# Worked problems in binder design: a carboxypeptidase regulatory-like domain

The target is a carboxypeptidase regulatory-like domain-containing protein from Pirellulaceae, and the sequence shown may be one domain of it.

Target sequence: MALPIIAATGCFGGGSGGPELAKVTGVVTVNGKPVESIQVLFEPQSEARASRGKTDSDGKFEVYYNLNQPGAVLGEHHVQFELKGEGSDQKLIPAKYAFGAKGIIAEVTQEGPNEFQFDLTGK

The site combines strands and loops. It is rich in positive charge, with R49, R52, K54 and K84, but also offers the acid E82, the polar Q39, and the greasier surfaces of Y64 and L67.

The binder is a 68-residue miniprotein.

Starting design: SVEGYRFYGPPRLQRLFDSLSLEEKEVMLEIMREAAGKGIEVKSPRDERLIAAEARALIRQRVRERRQ

Structure prediction before any mutation:
């Protein structure tokens, strides 16, 4: 179950000249361990452009709408994960969370904070 | 030295890079390294078009900022 972690530092997301965006951050673990370089996709329920991020060595990520705008559109997202790497590392992401799967439902709000904990389990 | 910058990428981004001045090439490489760290990747022809357009605009902005 994903639980928001409140750590609101830095600027509130969104800029002029585009869709309304909110800052989104979080942490990903896989079977209890943080994993670096996981691609995180926030695919909105709407037809809006998805936002993307990548986990650091602590499993932490921030998402970006494009090359210079952090954040994601408001509303419900299907959050999906992919780990690209050499050898069998790609199997670390359970299939139900992979790109193209249902993923995890997350709501992005204007009020925030949009700080998520994603604990991926493979059973 | 800024001589002989190299970039390997999808065709639209490669053509953009090849069309740039040396100063602009340096800026594009900075932008692409930042994009990789953010998890921004070209996964479709649509991504390629959008990222190329965004990169072109951001290159112009950064070059202007360097000249101030």
């Amino acid at each position: 179950m994903a639980l928001p972690i409140i750590a609101a530092t830095g600027c509130f997301g969104g800029g002029s000249g585009g869709p309304e965006l909110a800052k989104v951050t979080g942490v990903v673990t896989v079977n209890g361990k943080p994993v670096e370089s996981i691609q995180v996709l926030f695919e909105p329920q709407s037809e809006a452009r998805a936002s993307r991020g990548k986990t650091d060595s602590d499993g932490k990520f921030e998402v970006y709408y494009n090359l210079n705008q952090p954040g994601a559109v408001l509303g419900e997202h299907h959050v999906q994960f992919e780990l690209k790497g050499e050898g069998s590392d790609q199997k670390l992401i359970p299939a139900k969370y992979a790109f193209g799967a249902k993923g995890i439902i997350a709501e992005v709000t204007q009020e925030g904070p949009n700080e998520f904990q994603f604990d991926l389990t493979g059973k | 030295s800024v001589e002989g910058y190299r970039f390997y990428g999808p065709p639209r981004l490669q053509r953009l890079f090849d069309s740039l001045s040396l100063e602009e090439k340096e800026v594009m490489l900075e932008i692409m390294r930042e994009a990789a760290g953010k998890g921004i990747e070209v996964k479709s022809p649509r991504d390629e078009r959008l990222i190329a357009a965004e990169a072109r605009a951001l290159i112009r902005q950064r070059v202007r900022e360097r000249r101030q």

On the binder, helix 2 brings A36, whose backbone hydrogen-bonds to target K54, and K38, which lies against Y64 and hydrogen-bonds to the backbone of L67. The following loop brings I40 (against Y64 and L67), E41 (hydrogen bond to Q39) and K43 (salt bridge with E82). Helix 3 adds D47, paired with R52, and E54, paired with R49 and resting on N66 and L67.

All structures here are computed, and every shift in binding is a prediction, not a measurement. Each variant is compared with the working design, the best so far.

## K43->F

Problem. Loop residue K43 pairs with target E82 but sits near the like-charged K84. True or false: with K43->F, the binder is predicted to bind the target less well than the working design.

Solution. True; it is predicted to bind much less well. The model finds no reliable placement for F43. A likely reason is that phenylalanine, being uncharged, cannot replace the salt bridge with E82. The starting design remains the working design.

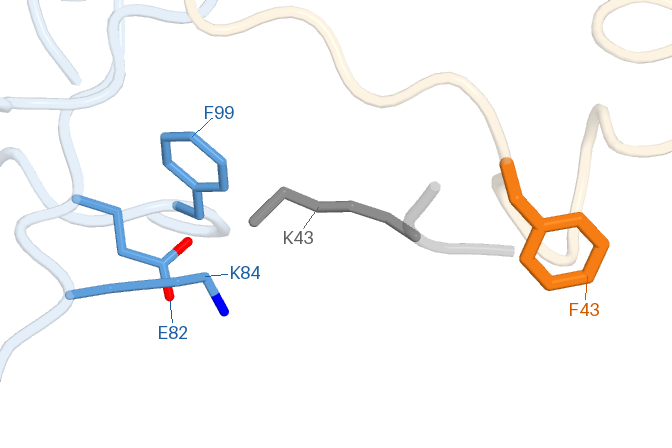
K43->F laid onto the earlier design's pose, near target E82, K84 and F99; old side chain gray, new one orange, target residues blue. Each close-up shows one of several predicted models, with close polar atoms joined by dashes; the text goes by what most predictions agree on, which may be fewer bonds.

## K43->Q

Problem. The same loop position now receives a neutral, polar side chain. Will K43->Q let the binder engage the target more strongly?

Solution. Yes, more strongly, by prediction. Q43 gives up the salt bridge with E82 and makes only light contact with R52, K84 and F99. Relief from the like charge of K84 may outweigh the lost pairing. K43->Q is carried forward.

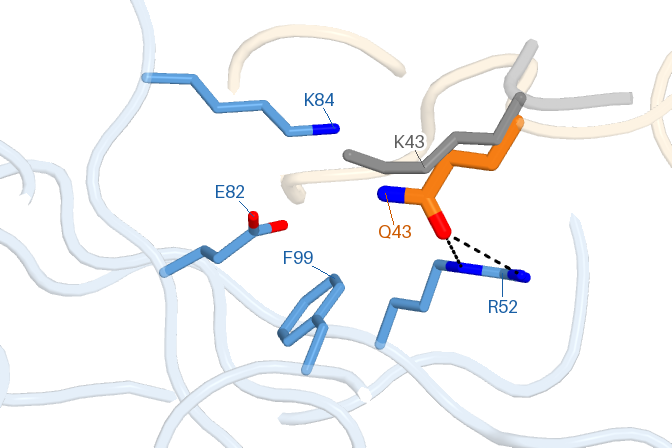
K43->Q, with target R52, E82, K84 and F99.

## L50->D + I51->M

Problem. Both residues are on helix 3: L50 lies against target R49, and I51 against L67. Does L50->D + I51->M hurt the binder's predicted binding?

Solution. Yes, it is expected to hurt binding. D50 forms a salt bridge with R49 and M51 still covers L67, so the local contacts look sound. Elsewhere, K38 loses its hydrogen bond to the backbone of L67, which may contribute. The two mutations cannot be judged separately, and neither is kept.

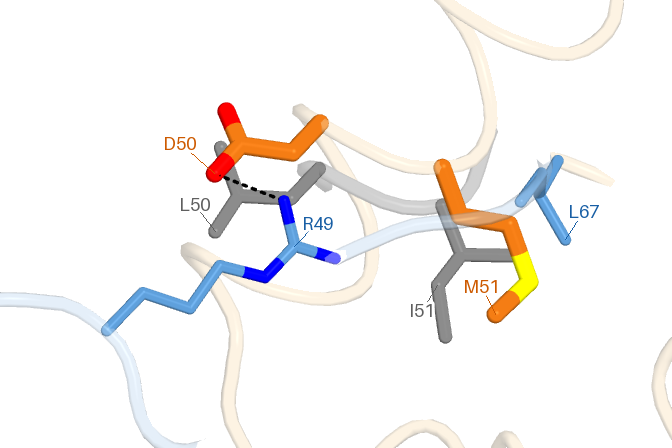
L50->D and I51->M, with target R49 and L67.

## E41->F + A52->V

Problem. In the loop, E41 hydrogen-bonds to target Q39 and pairs with K84. On helix 3, A52 has no steady target contact. Does E41->F + A52->V make this a better binder?

Solution. Yes, the model predicts a better one. F41 trades the polar contacts for packing against Q39, R52 and F99, while V52 still touches nothing steadily. An aromatic ring plausibly suits the neighboring F99, though the pair was tested together and the gain cannot be assigned to one mutation. Both are carried forward.

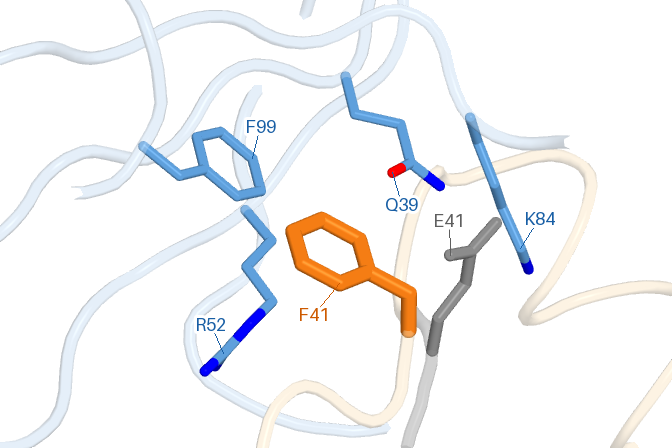
E41->F, with target Q39, R52, K84 and F99.

## A35->I + L50->W

Problem. A35, on helix 2, just brushes target L67; L50, on helix 3, packs against R49. True or false: with A35->I + L50->W, the binder is predicted to bind at least as well as the working design.

Solution. False; it is predicted to bind much less well. Neither new side chain has a dependable modelled position. Both are larger than the originals, so crowding is a possible cause, but the pair does not show which matters. The working design is unchanged.

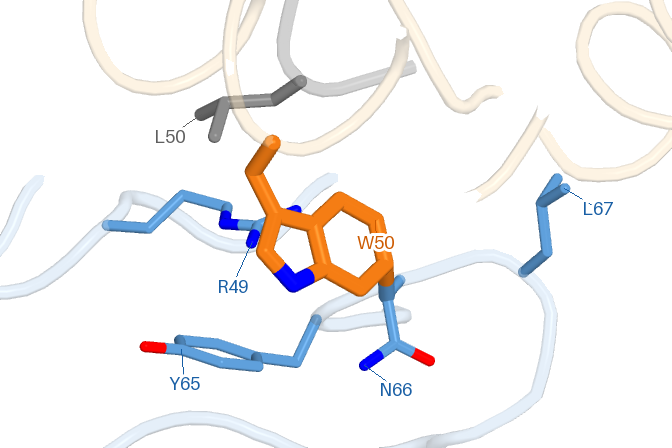
L50->W, with target R49, Y65, N66 and L67.

## E54->M

Problem. Helix 3 residue E54 forms a salt bridge with target R49 and rests on N66 and L67. Will E54->M let the binder engage the target more strongly?

Solution. No, far less strongly, by prediction. The model cannot place M54 with confidence. Methionine carries no charge, so it cannot keep the salt bridge with R49, and that loss probably matters. E54 stays.

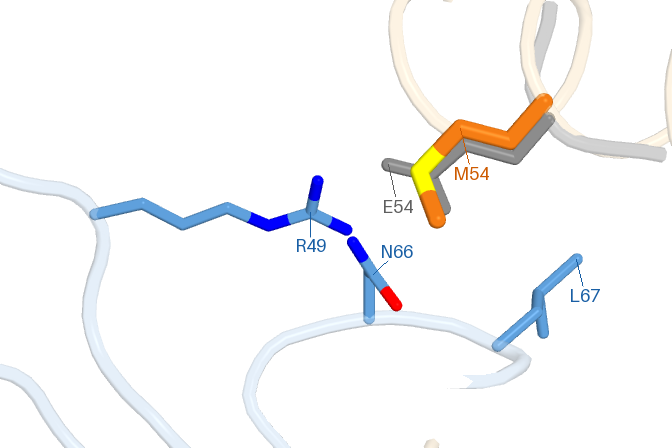
E54->M laid onto the earlier design's pose, with target R49, N66 and L67.

## K38->I + G39->W

Problem. K38, at the end of helix 2, packs against target Y64 and hydrogen-bonds to the backbone of L67. Next to it in the loop, G39 lightly touches R52, G53 and K54. Does K38->I + G39->W hurt predicted binding?

Solution. Yes, it is predicted to hurt binding badly, and the pose is unreliable at both positions. Isoleucine cannot make the lysine's side-chain hydrogen bond, and tryptophan is far bulkier than glycine; either could contribute. Neither mutation is kept.

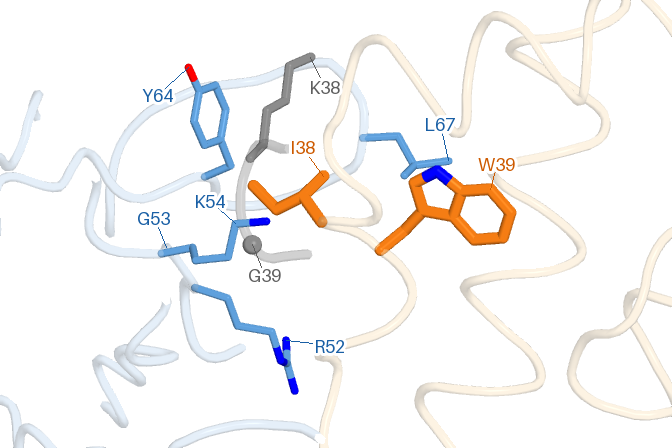
K38->I and G39->W laid onto the earlier design's pose, with target R52, G53, K54, Y64 and L67.

## K25->R + Q43->F

Problem. K25, on helix 2, has no steady target contact. Loop residue Q43 only grazes target L41, R52 and F99. Does K25->R + Q43->F make this a better binder?

Solution. Yes, a much better one, by prediction. F43 now packs on L41, A50 and R52; F41 also reaches V40 and G53, and D47 gains a salt bridge with R49. In exchange, A36 and K38 lose their hydrogen bonds. R25 still makes no steady contact. The broader nonpolar packing probably helps, though the mutations came together.

Phenylalanine at 43 failed in the starting design, where residue 41 was glutamate. Its value seems to depend on its surroundings, perhaps including F41. Both mutations are carried forward.

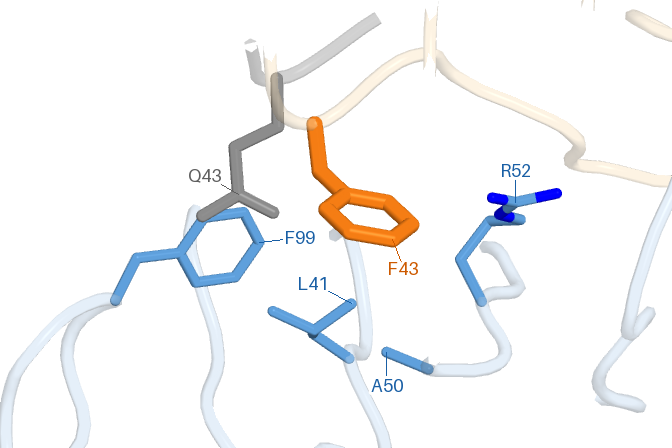
Q43->F, with target L41, A50, R52 and F99.

## E3->P + P10->Y

Problem. Both residues are in loops, and neither has a steady contact with the target. True or false: with E3->P + P10->Y, the binder is predicted to bind just as well as the working design.

Solution. False; it is predicted to bind much less well, with neither new residue placed reliably. The earlier contacts do not explain the drop, since neither position was touching the target. The working design stands.

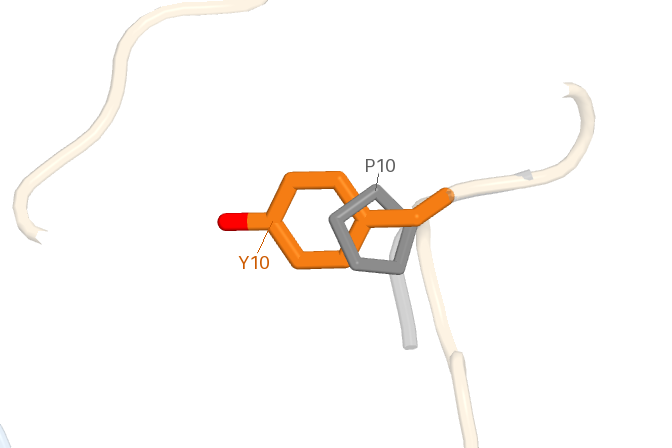
P10->Y laid onto the earlier design's pose; no target residue is close enough to be drawn.

## L50->Y + A55->M

Problem. On helix 3, L50 packs against target R49 and A55 lightly touches L67. Will L50->Y + A55->M let the binder engage the target more strongly?

Solution. No, much less strongly, by prediction. Neither Y50 nor M55 settles into a trustworthy position. Extra bulk may be hard to accommodate here, but the mutations are not separated. L50 and A55 remain.

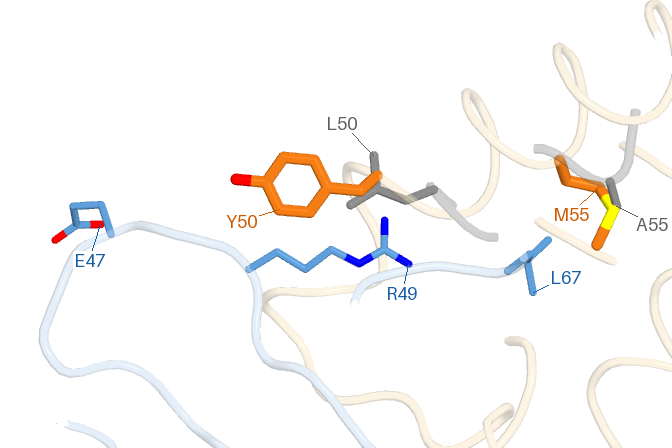
L50->Y and A55->M, with target E47, R49 and L67.

## K38->Y + L58->W

Problem. K38, on helix 2, now packs on target Y64 without its former hydrogen bond; L58, on helix 3, covers L67 and N68. Does K38->Y + L58->W hurt predicted binding?

Solution. Yes, severely, according to the model, which gives no secure position for either residue. Both replacements are bulky aromatics, and the first also removes a positive charge. Size may be the trouble, but the pair leaves this open. Neither is kept.

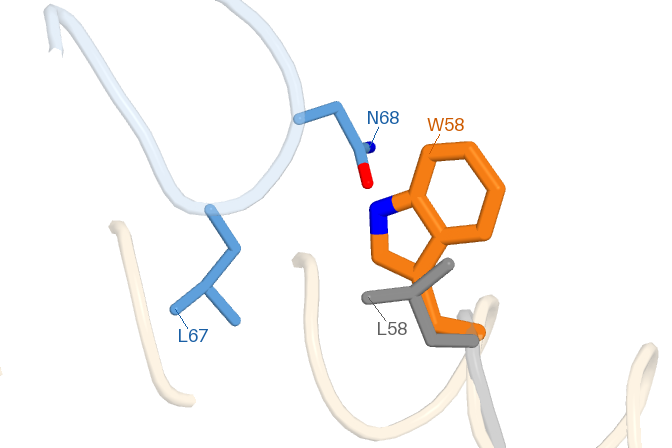
L58->W laid onto the earlier design's pose, with target L67 and N68.

## P10->Y

Problem. P10 sits in a loop without steady target contact, and here it changes alone. Does P10->Y make this a better binder?

Solution. No, a much worse one, by prediction. This mutation is enough on its own to cause a large predicted loss, and the placement of Y10 is uncertain. No lost contact accounts for it; proline's rigidity may help hold the binder's own shape. P10 stays.

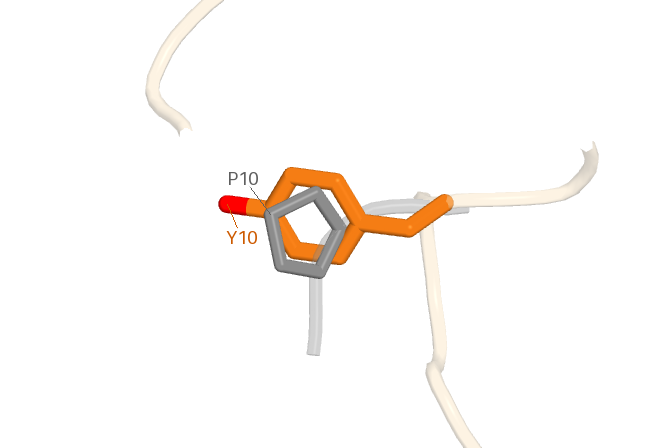
P10->Y; no target residue is close enough to be drawn.

## Y8->P

Problem. Y8 is another loop residue with no steady target contact. True or false: with Y8->P, the binder is predicted to bind less well than the working design.

Solution. True; it is predicted to bind much less well. P8 touches nothing steadily either, but the interface shifts. E34 gains packing on L67, and A36 and K38 regain hydrogen bonds to K54 and to the backbone of L67. Meanwhile F41 loses V40, G53 and its backbone hydrogen bond to R52. Losing F41's contacts may cost more than the others return. Y8 is retained.

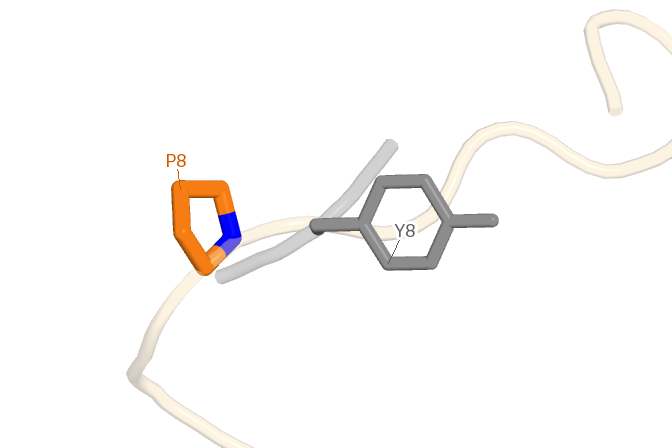
Y8->P, with the old binder laid onto the new pose; no target residue is close enough to be drawn.

## I51->V

Problem. Helix 3 residue I51 packs against target L67. Will I51->V let the binder engage the target more strongly?

Solution. No, far less strongly, by prediction. V51 only skims R52 and L67, and F41 loses its packing on V40. Valine is smaller than isoleucine, so it probably covers L67 less fully. I51 stays.

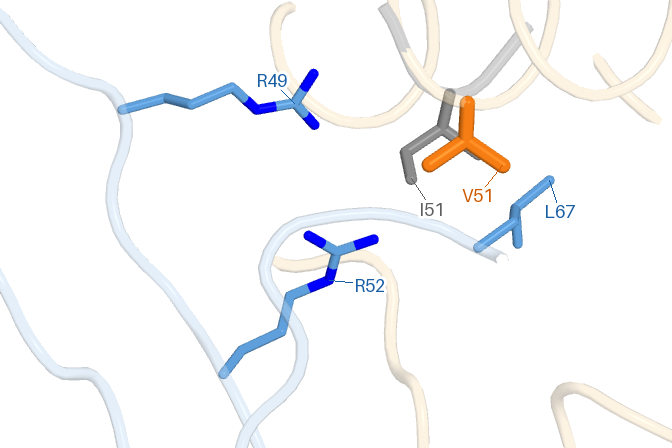
I51->V, with target R49, R52 and L67.

## M32->Q + F43->L

Problem. M32, on helix 2, lightly touches target L67; loop residue F43 packs on L41, A50 and R52. Does M32->Q + F43->L hurt predicted binding?

Solution. Yes, it is predicted to hurt binding greatly. Q32 has no steady contact, and L43 keeps L41, gains F99, but loses A50 and R52. K38 gains contacts with L67, while F41 drops V40 and G53 and I51 drops L67. Leucine's smaller, nonaromatic side chain may support this packing less well, but M32->Q could share the blame. Neither is kept.

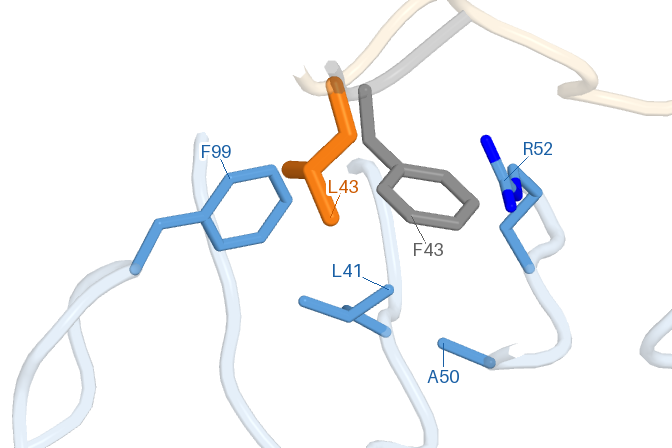
F43->L, with target L41, A50, R52 and F99.

## F41->K + F43->Y

Problem. Loop residue F41 packs on target Q39, V40, R52, G53 and F99, and its backbone hydrogen-bonds to R52. Nearby, F43 packs on L41, A50 and R52. Does F41->K + F43->Y make this a better binder?

Solution. No, a much worse one, by prediction, with no firm position for either side chain. Lysine swaps an aromatic surface for a positive charge near R52, a likely penalty. The effect of F43->Y remains unseparated. Both phenylalanines stay.

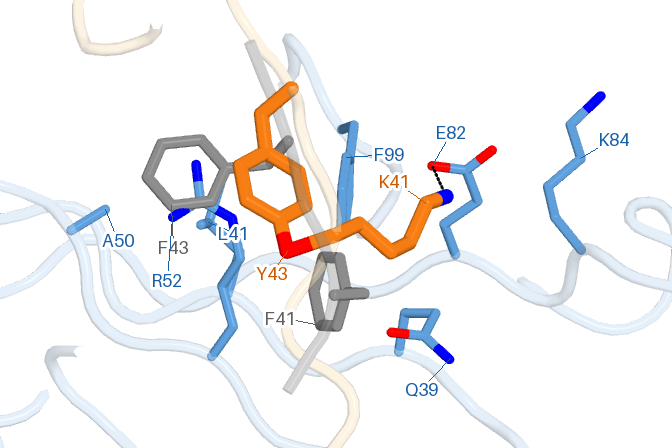
F41->K and F43->Y, with target Q39, L41, A50, R52, E82, K84 and F99.

## K38->I + L50->R

Problem. K38, on helix 2, packs on target Y64, and L50, on helix 3, packs on R49. True or false: with K38->I + L50->R, the binder is predicted to bind better than the working design.

Solution. False; it is predicted to bind much less well, and neither residue is confidently placed. R50 would bring a positive charge towards R49, so repulsion is plausible, though K38->I may contribute. The working design is unchanged.

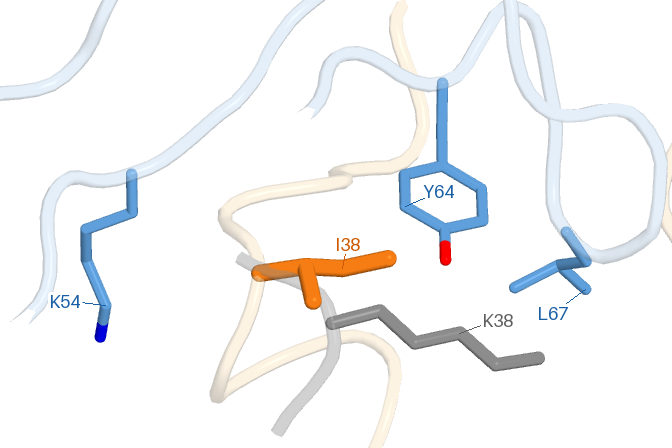
K38->I, with target K54, Y64 and L67.

## F41->Y + F43->E

Problem. The two loop phenylalanines change again, F41 to a more polar aromatic and F43 to an acid. Will F41->Y + F43->E let the binder engage the target more strongly?

Solution. No, much less strongly, by prediction. Y41 keeps only Q39, and E43 just grazes R52 and F99. K38 regains its hydrogen bond to the backbone of L67, but D47 loses R49 and I51 loses L67. The added polarity probably weakens the nonpolar packing, with the two mutations' shares unknown. Neither is kept.

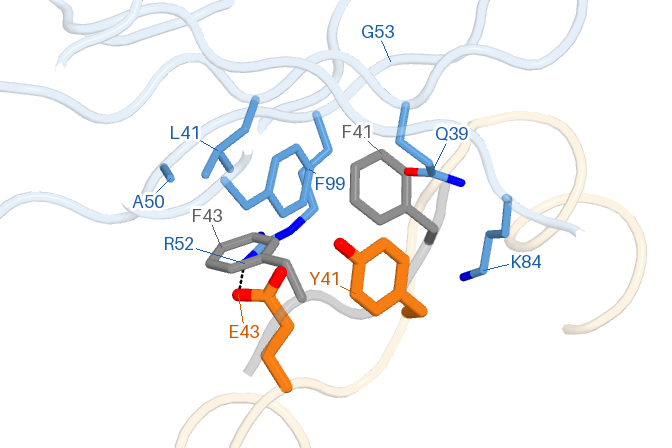
F41->Y and F43->E, with target Q39, L41, A50, R52, G53, K84 and F99.

## The best design and what this target wants

The best design is the one reached with K25->R + Q43->F. It differs from the start by K25->R, E41->F, K43->F and A52->V, and is predicted to bind far better.

Final design: SVEGYRFYGPPRLQRLFDSLSLEEREVMLEIMREAAGKGIFVFSPRDERLIVAEARALIRQRVRERRQ

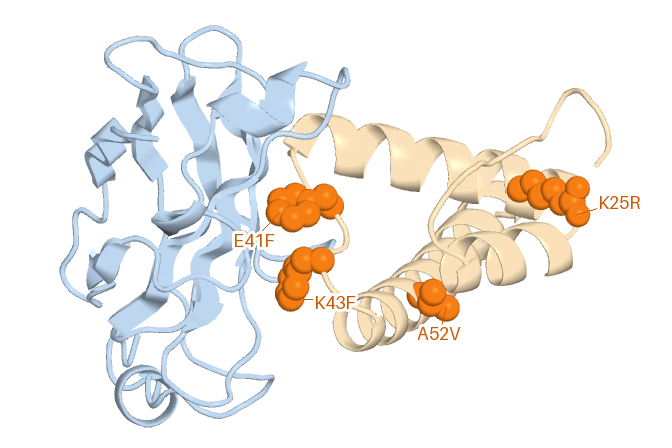
The whole final complex, target pale blue and binder pale orange, with side chains that differ from the start as orange spheres.

The predictions favor a pair of aromatic residues in the binder's loop. F41 covers target Q39, V40, R52, G53 and F99, while F43 covers L41, A50 and R52. Lysine or tyrosine at 41, and leucine, tyrosine or glutamate at 43, all accompany large predicted losses, but always alongside another mutation. F43 also depends on context, since it fared badly in the starting design.

Around this pair, acids suit the target's arginines: D47 pairs with R49 and R52, and E54 with R49. Replacing E54 with methionine alone is predicted to be costly; D47 was never varied.

Helix 3 favors medium-sized nonpolar residues: L50 against R49, I51 against L67, and L58 against L67 and N68. Trimming I51 to valine is harmful by itself in the model. Every replacement of L50 or L58 also fares worse, but only in pairs. K38 is best left as lysine against Y64, with the same caution. I40, resting on R52, Y64 and L67, was not varied.

The predictions advise against bulk at G39, A35 and A55, though those tests were also paired. They also advise against disturbing Y8 and P10, which matter despite lacking steady target contact. K25->R and A52->V came along with successful partners, so their own value remains unknown.